# Substitutions in a nanobody against an NTF2 family protein

The target is a nuclear transport factor 2 family protein from Actinokineospora.

Target sequence: MTEINTLIQRWATAEAAGDLPALQEITTPDFTAVGPVGFVLSRDQWLDRYRTGALRTDSITVDDLAVRDHGDTAVAIGRHTMTLAYQGNPTSGEFRVTHLLHRDGHRWRLAGQHLSQIRVPDRARAAQP

Starting nanobody (VHH), numbered sequentially along the chain: QVQLVETGGGSVQAGDSLTLSCAASERTFKPYLMGWYRQVPGKEREPVAALLVSVGKTNYADSVEGRFTISRDNAKNTMYLRMSSLKPEDTAVYYCAASTGPFSLDDYDYWGQGTQVTVSS

All structures and outcomes here come from computational prediction, not measurement, and real binding may differ.

## 1. K30S and F103V

The first candidate, with K30S in CDR1 and F103V in CDR3, ranked level with the starting design, which remained the running best. S30 kept the lysine's packing against target Q87 and added a hydrogen bond to it. F103 had lain against target M82, L84, T91, S92, G93 and F95, whereas the smaller valine only grazed P36, V37 and Q117. A gain may have offset a loss, but neither substitution was tested alone.

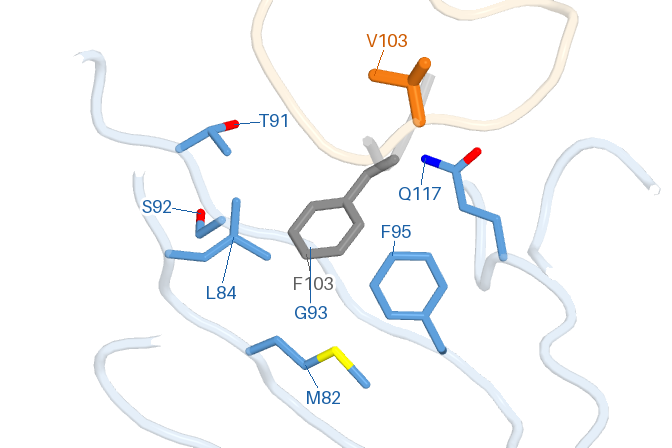
F103V near target M82, L84 and F95, with the old side chain gray, the new one orange and target residues blue. The close-ups each come from a single predicted structure, whose polar contacts are dashed; the text counts only contacts that most of the models share.

## 2. A50V and K57H

Pairing A50V with K57H in CDR2 gave a candidate that scored far below the running best. Both original residues had rested on target F39, and K57 also touched L41 and hydrogen-bonded to the backbone of V40. No reliable binding pose emerged. A branched valine or a rigid imidazole may have crowded this strand, though their effects could not be separated.

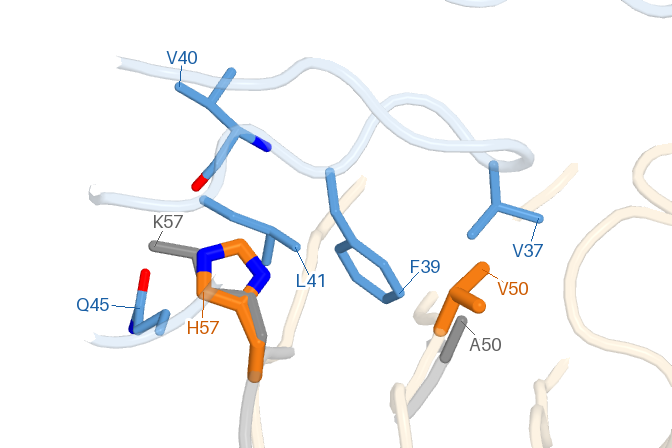
A50V and K57H beside target F39, V40 and L41.

## 3. L52F

With L52F in CDR2, the candidate ranked lower than the running best. The leucine had packed against target F39. Phenylalanine is also hydrophobic, though larger and flatter, but the complex was too uncertain to show where the ring went or to explain the drop.

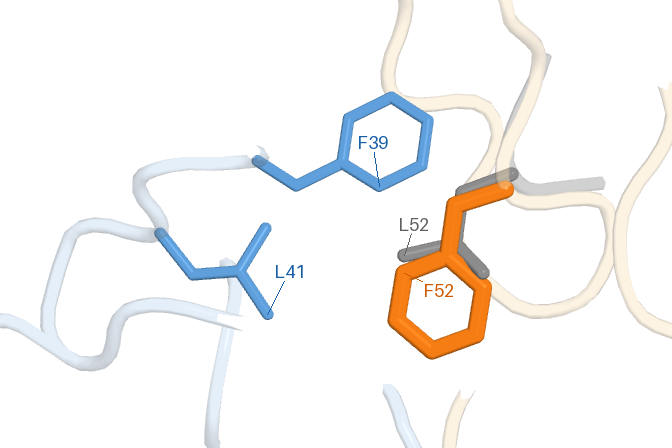
L52F beside target F39 and L41.

## 4. V55D

The CDR2 substitution V55D scored far below the running best. Valine had leaned on D48 and R49 in a target helix, and the aspartate candidate had no dependable pose. Although R49 might seem a partner for a carboxylate, the cost of burying a charge next to D48 probably outweighed any attraction.

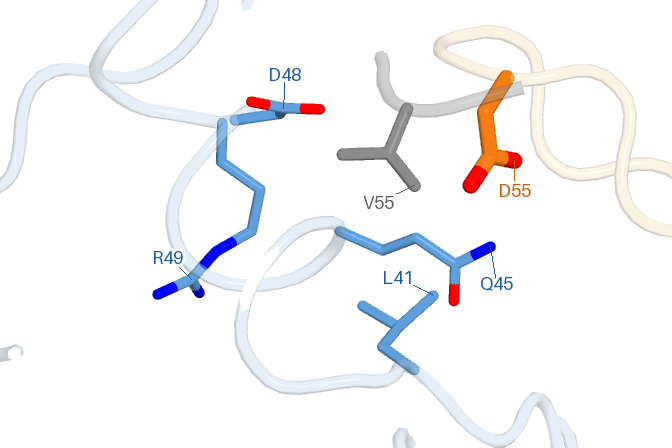
V55D near target L41, Q45, D48 and R49.

## 5. L52F and F103L

Combining L52F with F103L ranked far lower than the running best. The binder's L52 contact with target F39 and the broad F103 contact around L84 and F95 gave way to an uncertain complex. The fall exceeded that of L52F alone, suggesting that F103L added a cost in this pairing, although valine at 103 had been tolerated alongside K30S.

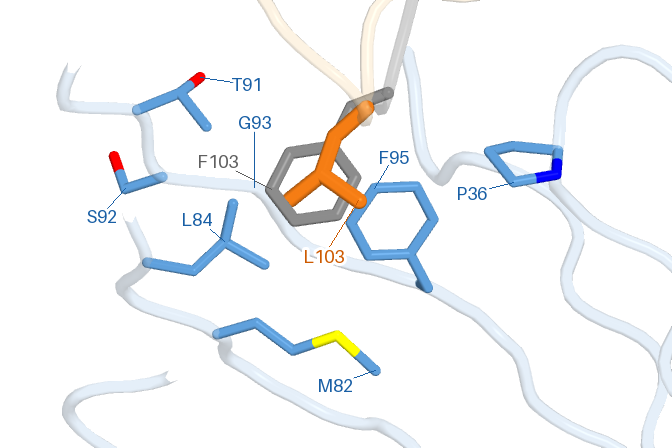
F103L near target M82, L84, T91 and F95.

## 6. K30Y and L33F

Two CDR1 substitutions, K30Y and L33F, scored above the running best and were carried forward. Where K30 had touched only target Q87, Y30 packed against both Y86 and Q87 and made a backbone hydrogen bond to Y86. F33 met the same target residues as the leucine, V37 and F39. The rings plausibly covered these largely nonpolar surfaces more fully, but the credit belonged to the pair.

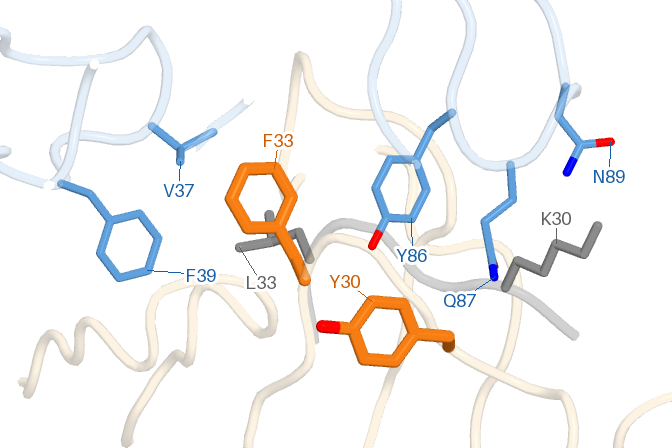
K30Y and L33F with target V37, F39, Y86 and Q87.

## 7. G101L

G101L in CDR3 ranked higher and joined the running best. Glycine had made no consistent contact, and leucine only brushed target T91, while binder Y32 gained packing against target L55. So little direct contact hardly explained the improvement. Replacing a flexible glycine may instead have steadied the loop.

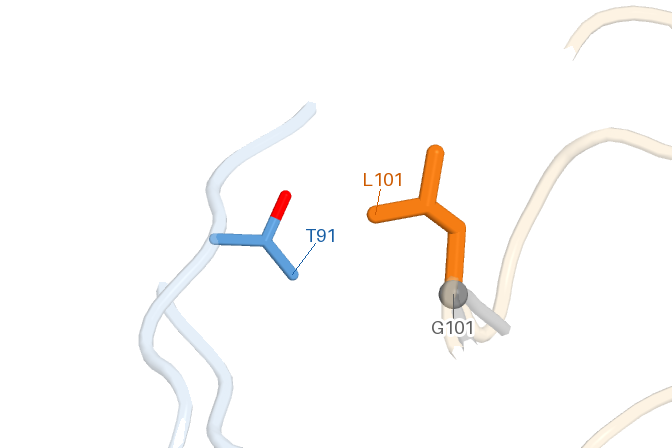
G101L near target T91.

## 8. L52F

On this updated background, L52F scored on a par with the running best and was not kept. Leucine touched target F39 and L41, and phenylalanine reached R49 as well. Binder V55 gained contact with target Q45, but binder Y30 lost target A54. The ring could evidently be accommodated here, though with no net benefit.

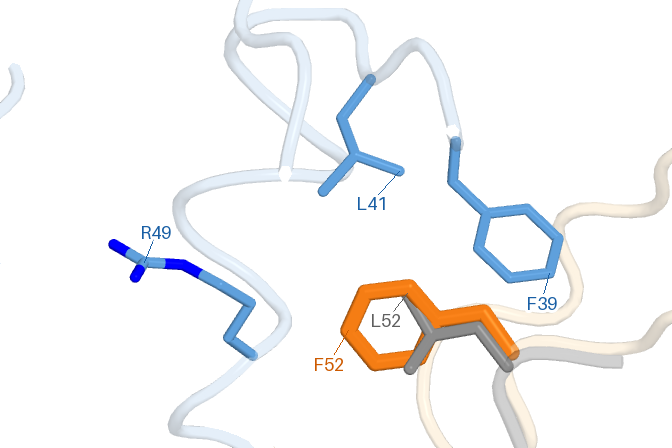
L52F with target F39, L41 and R49.

## 9. Y30R and F33D

The candidate carrying Y30R and F33D ranked lower than the running best. R30 made backbone hydrogen bonds to target Y86 and Q87 but lacked the tyrosine's packing on T52 and A54. D33 barely reached target V37 and left F39, a hydrophobic pair poorly suited to a carboxylate.

Elsewhere, binder A50 and P102 gained contacts with target F39 and Y86, respectively, and a salt bridge from binder D106 to target R119 disappeared. Lost nonpolar packing was a likely cause, though neither substitution could be singled out.

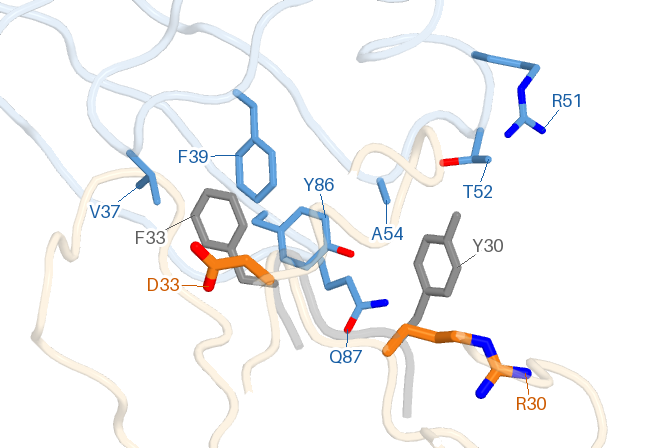
Y30R and F33D with target V37, F39, T52, A54, Y86 and Q87.

## 10. K57A

Shortening a CDR2 side chain with K57A scored above the running best, and this candidate took its place. Alanine kept contact with target F39 but gave up the lysine's packing on L41 and its hydrogen bond to the V40 backbone. The salt bridge between binder D106 and target R119 was also lost.

In exchange, binder A50 met target F39, and binder V55 gained packing on L41 and a backbone hydrogen bond to Q45. Removing a long, charged side chain seemingly let CDR2 settle against the target, which would also fit the poor showing of the pair containing the bulky H57.

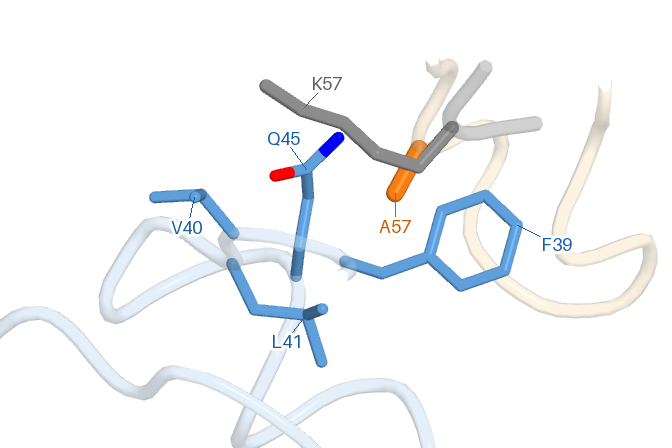
K57A beside target F39, V40, L41 and Q45.

## 11. L52F

With A57 in place, L52F ranked alongside the running best, so leucine stayed. The ring extended the contact from target F39 alone to F39, L41 and R49. Once again, touching more residues did not make a better candidate.

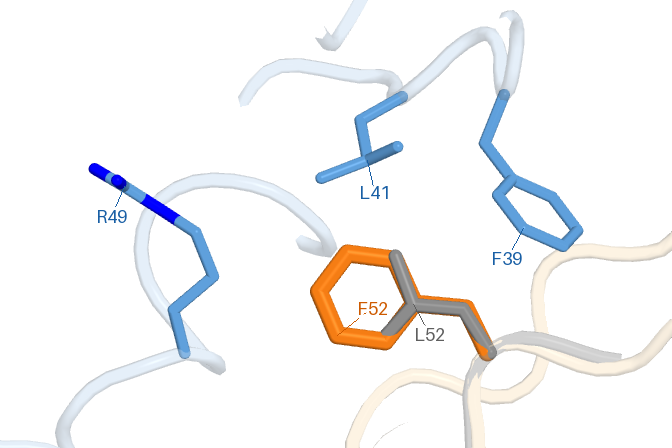
L52F against target F39, L41 and R49.

## 12. G56R

G56R in CDR2 scored about the same as the running best and was left out. Glycine and arginine alike made only glancing contact with target Q45, so the long side chain probably remained in solvent.

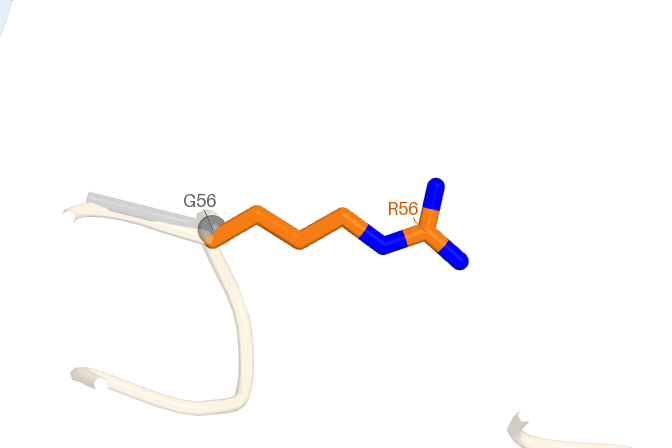
G56R, with no target residue close enough to be drawn.

## 13. V55T

V55T put the candidate below the running best in score. Valine had packed against target L41, Q45, D48 and R49, with a backbone hydrogen bond to Q45. Threonine lost the D48 contact and that bond, although binder L52 picked up L41. Threonine has nearly the shape of valine, with a hydroxyl replacing one methyl, so this result and V55D together suggested a need for a nonpolar side chain.

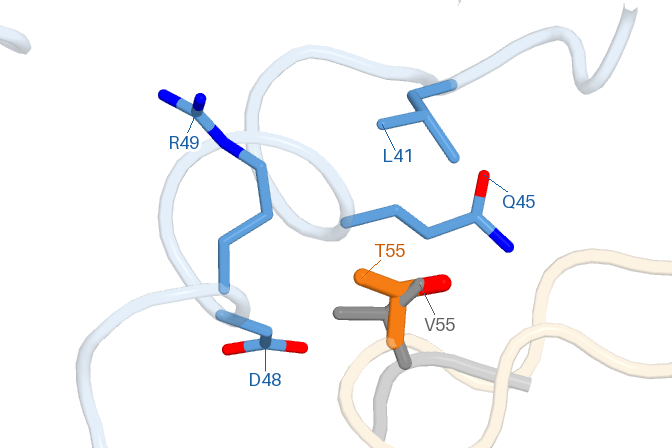
V55T among target L41, Q45, D48 and R49.

## 14. Y32F

The ranking was essentially unchanged by Y32F in CDR1, and the running best kept its tyrosine. Both rings packed against target Y86, implying that the hydroxyl contributed little.

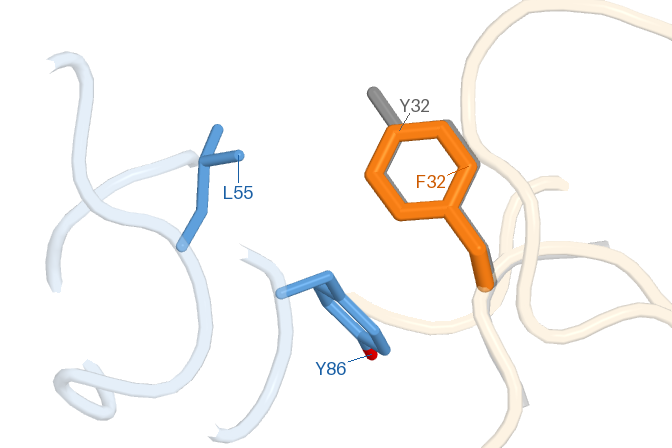
Y32F near target L55 and Y86.

## 15. Y30W and L52S

Together, Y30W and L52S ranked far lower than the running best. W30 retained the backbone hydrogen bond to target Y86 but packed on Q87 instead of A54. S52 still touched target F39, with much less nonpolar surface to offer than leucine. These modest contact changes did not account for so large a drop. An oversized indole, poorer cover for F39, or both may have been responsible.

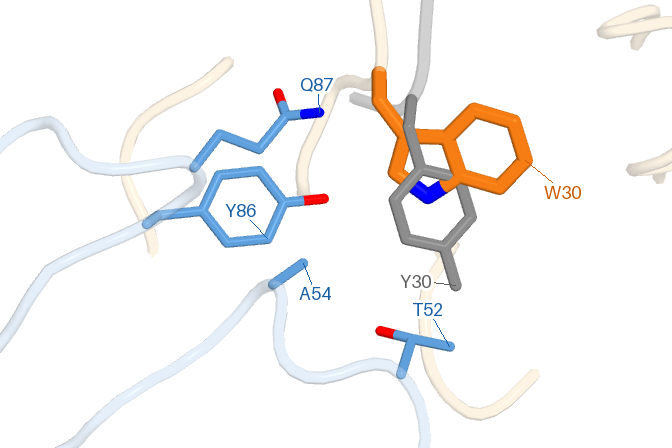
Y30W near target T52, A54, Y86 and Q87.

## 16. L51I

L51I in CDR2 scored level with the running best and was not adopted. Both isomers scarcely touched target F39, so moving the side chain's branch point apparently mattered little to the interface.

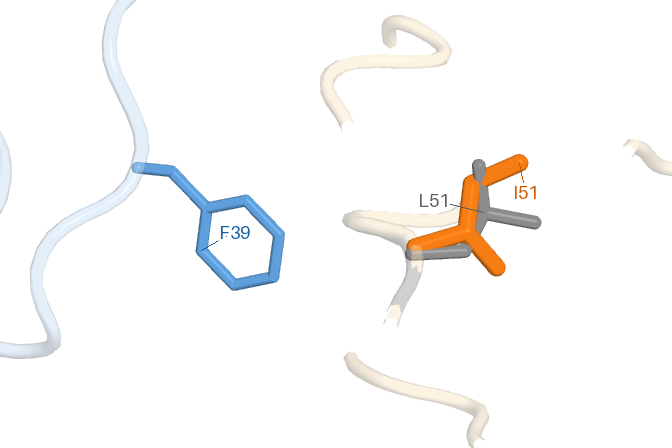
L51I near target F39.

## 17. Y30F

The Y30F candidate ranked about equal to the running best, which retained Y30. Phenylalanine preserved the packing on target A54 and the backbone hydrogen bond to Y86, and added packing on T52 and Y86. Binder P102, meanwhile, lost target L84. The hydroxyl at position 30 appeared dispensable.

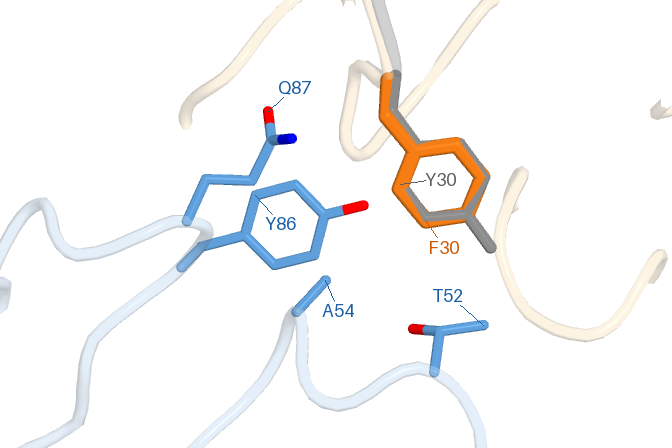
Y30F with target T52, A54, Y86 and Q87.

## 18. Y32R

Y32R scored below the running best and was set aside. Arginine still packed against target Y86, but binder Y30 lost its backbone hydrogen bond to that residue. Since phenylalanine had been tolerated, an aromatic ring at 32 probably held CDR1 in place better than a flexible, charged chain.

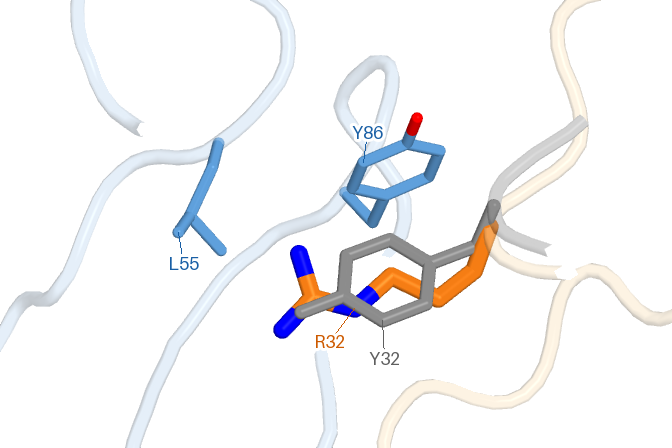
Y32R near target L55 and Y86.

## The final design and what the target favors

The best design overall was candidate 10, carrying K30Y, L33F, K57A and G101L. It ranked far higher than the starting nanobody, and its predicted interface was moderately confident.

Final sequence: QVQLVETGGGSVQAGDSLTLSCAASERTFYPYFMGWYRQVPGKEREPVAALLVSVGATNYADSVEGRFTISRDNAKNTMYLRMSSLKPEDTAVYYCAASTLPFSLDDYDYWGQGTQVTVSS

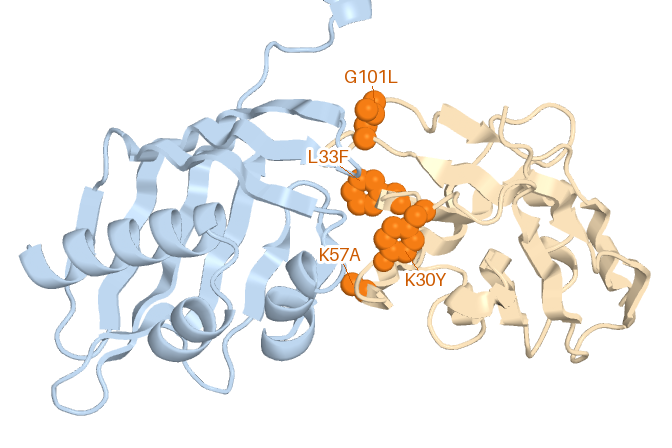
The final complex, with the target pale blue, the binder pale orange and the side chains that differ from the start shown as orange spheres.

The predictions favored mostly nonpolar cover around target F39, supplied by binder F33, A50, L52 and A57. Binder N59 also packed there and hydrogen-bonded to the G38 backbone, while F33 and L105 covered target V37. Position 57 did best small, leucine sufficed at 52, and position 55 favored nonpolar valine against target L41 and the helix bearing Q45, D48 and R49.

Around target Y86, the predictions favored tyrosine or phenylalanine at binder positions 30 and 32, with backbone hydrogen bonds from Y30 and P31. In CDR3, P102 and F103 together covered target L84, T91 and F95, although the need for a ring at 103 remained unsettled. Leucine was preferred to glycine at 101 despite little contact.

The predictions argued against aspartate or threonine at 55 and arginine at 32. They also disfavored the pairs A50V with K57H, L52F with F103L, Y30R with F33D, and Y30W with L52S, without establishing each member's share. Extra bulk at 52 or 56 brought no predicted gain.